# Shaping an antibody against a HeH/LEM domain-containing protein

The target, a HeH/LEM domain-containing protein from Alcaligenaceae: MKILYTTKHQDIPAGLSVRNPQYFEKPEQGVKAVYVDGDYPNIVQAYQGLGVDVEVVTIGDAEQAPVDPTDMGLPALRKHLKALGIEFDPKATKDELLALLPPKE

The starting antibody Fv: VH: QVQLVQSGAEVKKPGSSVKVSCKASGYTFTDAYIHWVRQAPGQGLEWMGEIQPSSGATDYNQRFKGRVTITADESTSTAYMELSSLRSEDTAVYYCARSTYDLYGAFDIWGQGTLVTVSS VL: DIVMTQTPLSLSVTPGQPASISCRSSQSLQLGFGFTGLHWYLQKPGQSPQLLIYEVSNRFSGVPDRFSGSGSGTDFTLKISRVEAEDVGVYYCMQVLIYPYTFGQGTKLEIK

The site centers on a target helix carrying L74, P75, R78 and K79, flanked by a loop around G73 and a stretch from K91 to K94. Initially, the heavy chain faces R78, K91 and K94, while the light chain holds the backbone of D71 and G73 and covers nearby nonpolar side chains. All structures and outcomes here come from computed predictions of the interface, unconfirmed by experiment.

Antibody residues carry H: or L: for the heavy or light chain and are numbered sequentially along each chain. Target residues have no prefix. Each candidate is built on and compared with the template, the best design so far.

## Around the target helix

What does H:Y104E do in CDR-H3?

It ranks better and becomes the template. The tyrosine only grazes P75 and K79, whereas the glutamate forms a salt bridge with K79. The backbone of L:G32 also gains a hydrogen bond to Q64. Replacing an underused ring with a charge that complements the lysine probably explains the gain.

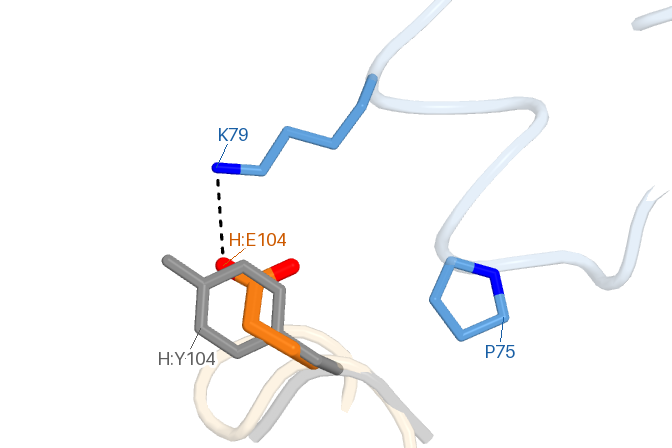
H:Y104E beside P75 and K79, with the old side chain gray, the new one orange and target residues blue. Each close-up shows one of several predicted models, with close polar atoms joined by dashes; the text follows the consensus of the predictions, so the two can differ.

How does H:Y33S + H:G105I + L:S28I fare?

It ranks far worse and is dropped. In the template, H:Y33 lies against L74 and hydrogen-bonds to R78, H:G105 brushes P75, and L:S28 bonds to the E63 backbone. The candidate cannot be placed reliably on the target, so its contacts are unknown. Lost hydrogen bonds and crowding near P75 are both possible causes.

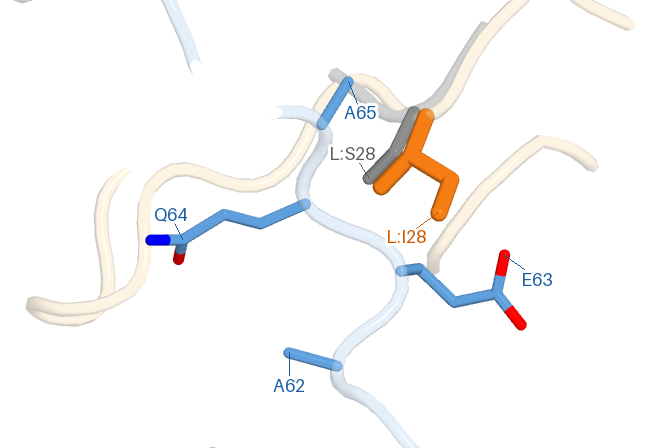
L:S28I laid onto the template's pose, near A62, E63, Q64 and A65.

## The heavy-chain loops and CDR-L3

Does H:S55A in CDR-H2 matter?

The swap is predicted to be harmless, and the template stays. Serine and alanine both just skim T93, suggesting that the hydroxyl contributes little.

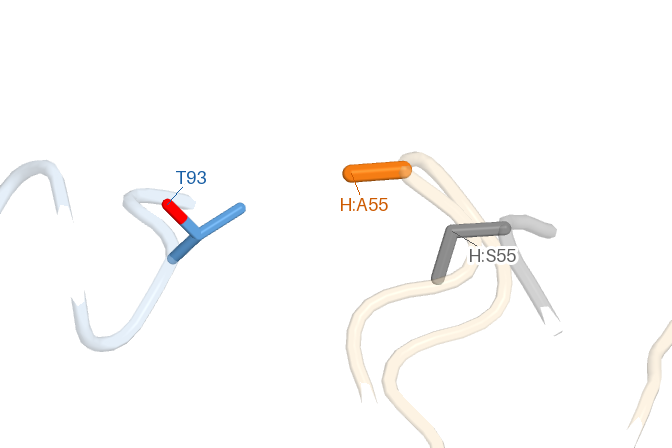
H:S55A next to T93.

What comes of H:Y33D + L:Y99H?

This candidate is expected to be a stronger binder, and both swaps are kept. In CDR-H1, aspartate replaces the tyrosine's L74 packing and R78 hydrogen bond with a salt bridge to R78. H:Q52 now covers L74 and moves its backbone hydrogen bond from K91 to A92, while H:S54 meets K91.

In CDR-L3, histidine keeps the backbone bond to D71 and the G73 contact but gives up packing against M72 and K94. The L:G32 bond to Q64 and the L:I98 contact with V67 also go. The new charge pair is a plausible source of the gain, though neither swap is tested alone.

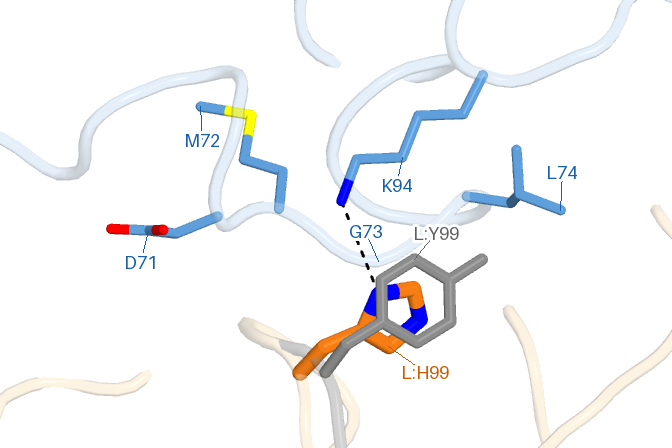
L:Y99H among D71, M72, G73, L74 and K94.

What happens with H:D31A in CDR-H1?

The ranking hardly moves, so the aspartate stays. Alanine loses the salt bridge to K91 and finds no lasting contact in its place. That bridge seems to be worth little, perhaps because water competes for it.

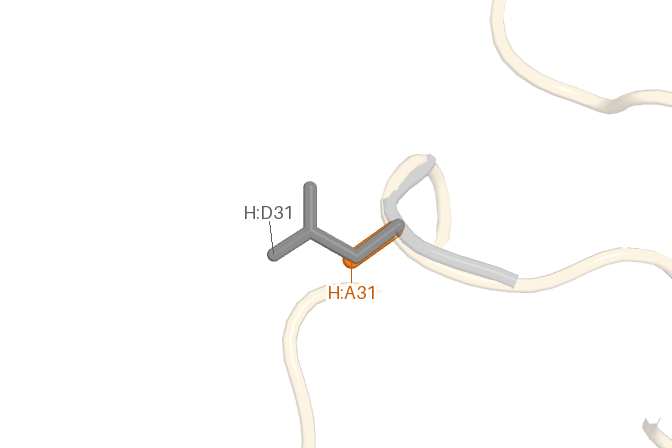
H:D31A, with the old binder laid onto the new pose.

And with H:S55M + H:G105I?

The pair is predicted to be very harmful and is discarded. The original residues lightly touch T93 and P75, respectively, and no trustworthy pose emerges for their replacements. Both candidates containing H:G105I fall sharply, which suggests that a branched side chain does not fit there or that the loop needs glycine's flexibility. The accompanying swaps could also contribute.

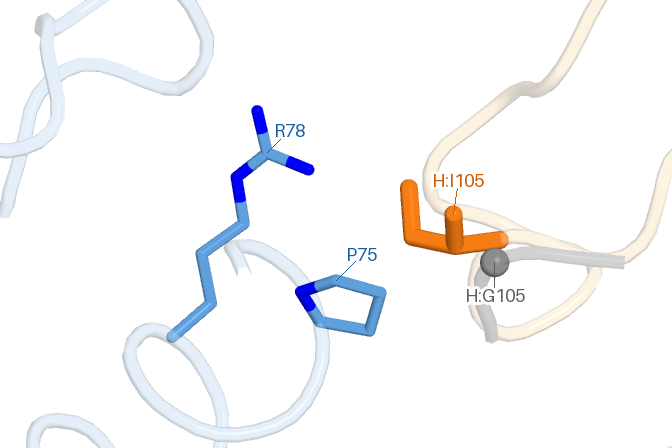
H:G105I laid onto the template's pose, near P75 and R78.

## The light-chain loops and CDR-H3

Where does L:Q27Y in CDR-L1 rank?

It comes out about level and is not adopted. Glutamine scarcely reaches Q64, while tyrosine rests against Q64 and V67 and hydrogen-bonds to the A65 backbone. The contacts do not explain why this brings no gain.

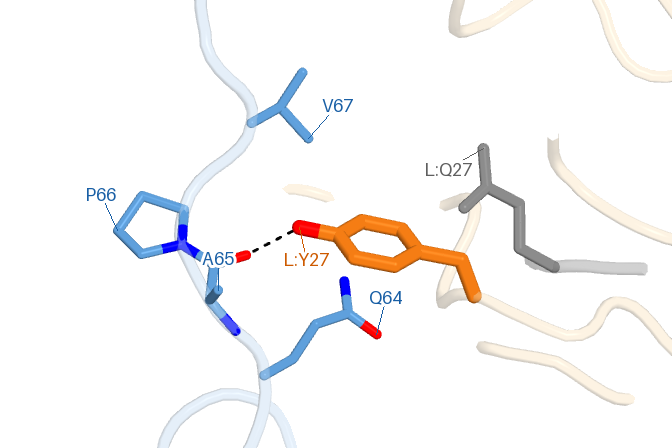
L:Q27Y alongside Q64, A65, P66 and V67.

What is the effect of H:Y101L + L:L97Y?

Predicted binding is about the same, and the template stands. In CDR-H3, leucine keeps the R78 contact and exchanges F88 for P90. In CDR-L3, tyrosine retains the backbone bond to G73 and adds packing against V67 and A76. The swaps may each be neutral, or they may offset one another.

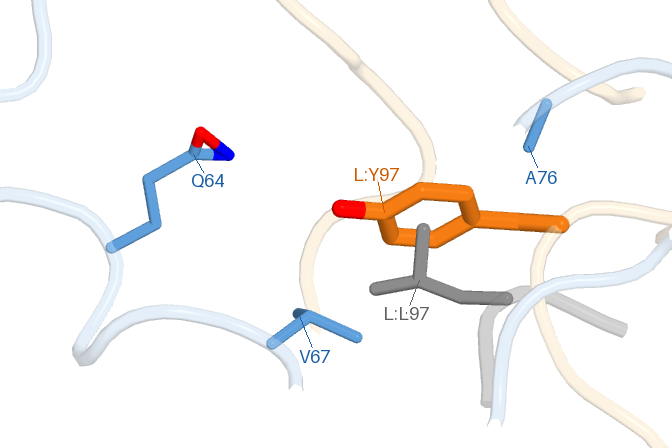
L:L97Y near Q64, V67 and A76.

How does CDR-L3 take L:I98Y + L:H99Y + L:Y101F?

The result is expected to be a weaker binder and is set aside. L:Y98 adds V67 and M72 to the isoleucine's D71 contact. L:Y99 regains M72 and K94 and bonds to the L74 backbone, and L:F101 stays against G73. However, the pose shifts, and L:F33 leaves P13 and V57 for A83. The larger rings may gain local contact at the expense of the overall fit.

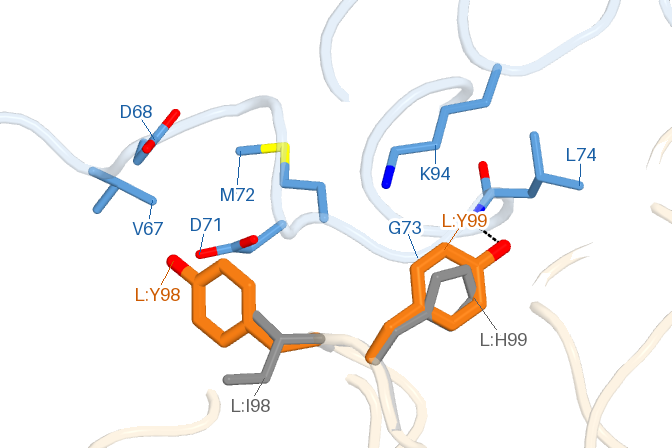
L:H99Y + L:I98Y near V67, D71, M72 and K94, with the old binder laid onto the new pose.

What about L:F33L + L:I98Q + L:H99I?

Together they are predicted to be harmless, but none is kept. Leucine covers the phenylalanine's nonpolar patch of P13, V57 and I59 and also reaches Y35. Glutamine loosens the contact with D71, while CDR-L1 gains backbone bonds to Q64 and A65. L:I99 preserves the histidine's G73 contact and D71 bond, as suits a bond made by main-chain atoms.

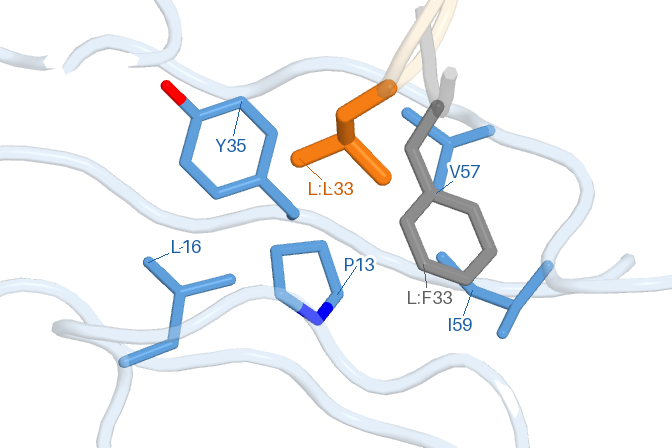
L:F33L near P13, Y35, V57 and I59, with the old binder laid onto the new pose.

Does L:F33N + L:G34F + L:H99Y change the ranking?

Not appreciably, so the template remains. Asparagine lets go of P13, V57 and I59, while L:F34 lies against K79, H80 and A83, where glycine only grazed K79. L:Y99 again adds M72, K94 and the L74 backbone bond. Packing gained on the helix may balance the patch given up.

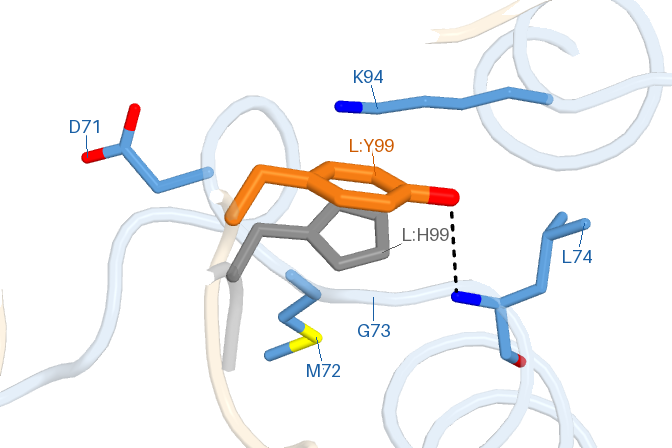
L:H99Y with D71, M72, G73, L74 and K94.

What does shortening a CDR-L1 side chain through L:Q30N do?

It makes little predicted difference and is not carried forward. A glancing contact with T58 gives way to equally faint ones with G60 and Q64, and L:F33 picks up A83. The position appears peripheral.

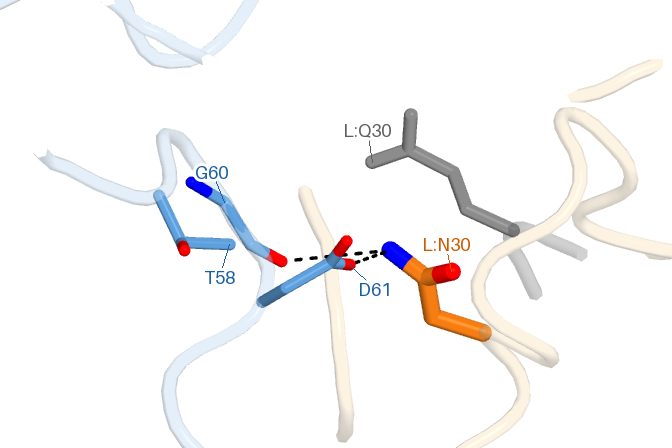
L:Q30N near T58, G60 and D61.

How does H:T100I + L:F33N + L:G34Y compare?

It ranks better, and all three swaps enter the template. L:N33 again releases the nonpolar patch. L:Y34 covers K79, H80 and A83 as phenylalanine did, and also hydrogen-bonds to H80. Neither H:T100 nor H:I100 holds a steady target contact, although neighboring H:Y101 gains P90.

The H80 bond is an appealing explanation. Yet this candidate also differs from the L:F34 one at H:100 and L:99, so the tyrosine cannot take sole credit.

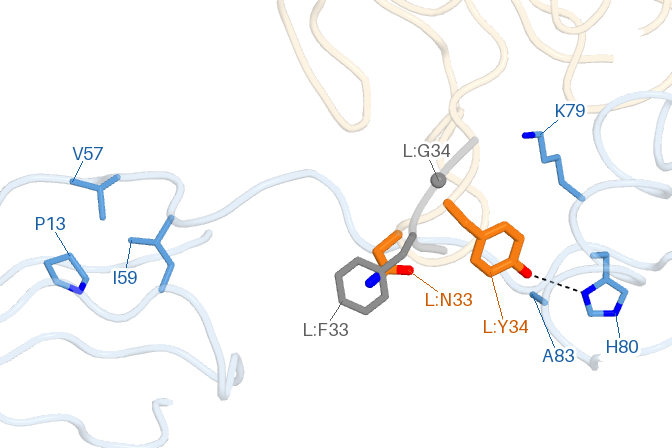
L:F33N + L:G34Y with P13, V57, I59, K79, H80 and A83.

## The G73 loop and the adjoining helix

What does L:Y101F do alone?

It ranks about even, and tyrosine stays. Either ring sits against G73, so the hydroxyl looks dispensable here, although the pose shifts without it.

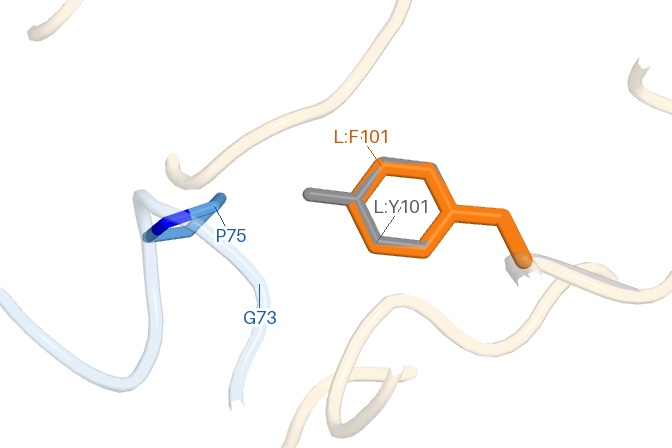
L:Y101F near G73 and P75, with the old binder laid onto the new pose.

What follows from H:E104Y + L:Y34G + L:H99Y?

A much weaker binder is predicted, and the template is unchanged. Restoring these starting residues removes the K79 salt bridge, the helix packing and H80 bond of L:Y34, and a hydrogen bond that L:H99 makes to K94 in this template. L:Y99 recovers its M72, K94 and L74 contacts, and smaller gains appear at V67 and A83. The lost hold on K79 and H80 probably outweighs these, though the swaps cannot be separated.

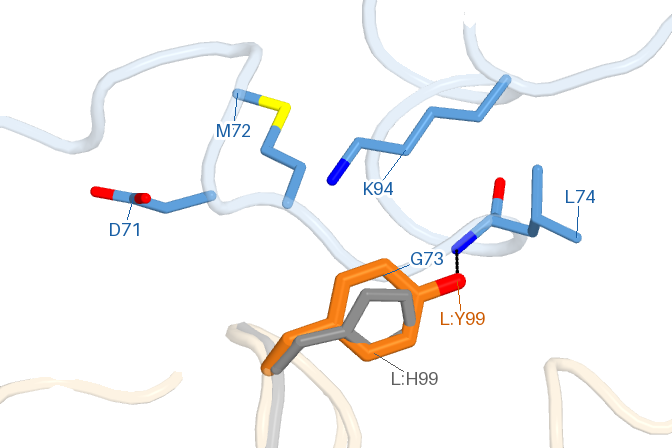
L:H99Y beside D71, M72, G73, L74 and K94.

How does L:L97W perform in CDR-L3?

It is predicted to be harmful, so leucine stays. Tryptophan keeps the G73 backbone bond and adds packing against V67, M72 and A76, and L:Y101 gains a bond to the L74 backbone. But L:L31 loses M72 and A76, and L:Y34 loses its H80 bond. The large ring seems to displace CDR-L1, whereas the smaller tyrosine was tolerated in a paired swap on an earlier template.

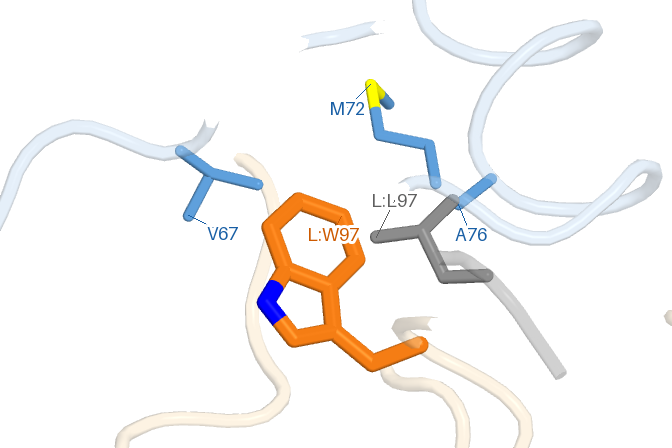
L:L97W near V67, M72 and A76.

## The whole interface

The best design carries H:Y33D + H:T100I + H:Y104E + L:F33N + L:G34Y + L:Y99H. It ranks far better than the start, and its interface is predicted with moderate confidence.

Its sequence: VH: QVQLVQSGAEVKKPGSSVKVSCKASGYTFTDADIHWVRQAPGQGLEWMGEIQPSSGATDYNQRFKGRVTITADESTSTAYMELSSLRSEDTAVYYCARSIYDLEGAFDIWGQGTLVTVSS VL: DIVMTQTPLSLSVTPGQPASISCRSSQSLQLGNYFTGLHWYLQKPGQSPQLLIYEVSNRFSGVPDRFSGSGSGTDFTLKISRVEAEDVGVYYCMQVLIHPYTFGQGTKLEIK

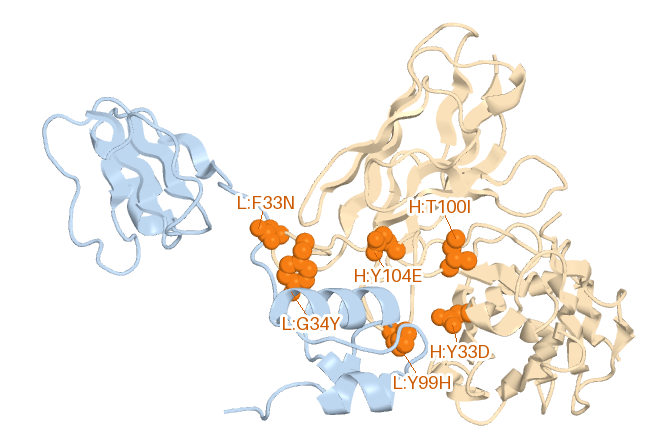
The final complex, with the target pale blue, the binder pale orange and side chains that differ from the start as orange spheres.

What does this target want from a binder?

The predictions favor acidic side chains facing the helix's basic residues. The clearest case is H:E104 opposite K79, while H:D33 opposite R78 belongs to a helpful pair of swaps. They also favor a design with a hydrogen-bonding aromatic at L:34 against H80, supported by nonpolar packing from L:L31, L:F35 and H:Y101. In CDR-L3, L:97 and L:99 hold G73 and D71 through backbone bonds that survive several side-chain changes, with leucine and histidine in the best design.

The predictions argue against tryptophan at L:97, against combining tyrosines at L:98 and L:99 with L:F101, and against undoing H:E104, L:Y34 and L:H99 together. Glycine is the safer choice at H:105. The swaps tried alone at H:31, H:55, L:27 and L:30 matter little, and extra contact is no promise of a better ranking, especially when it disturbs a neighboring loop.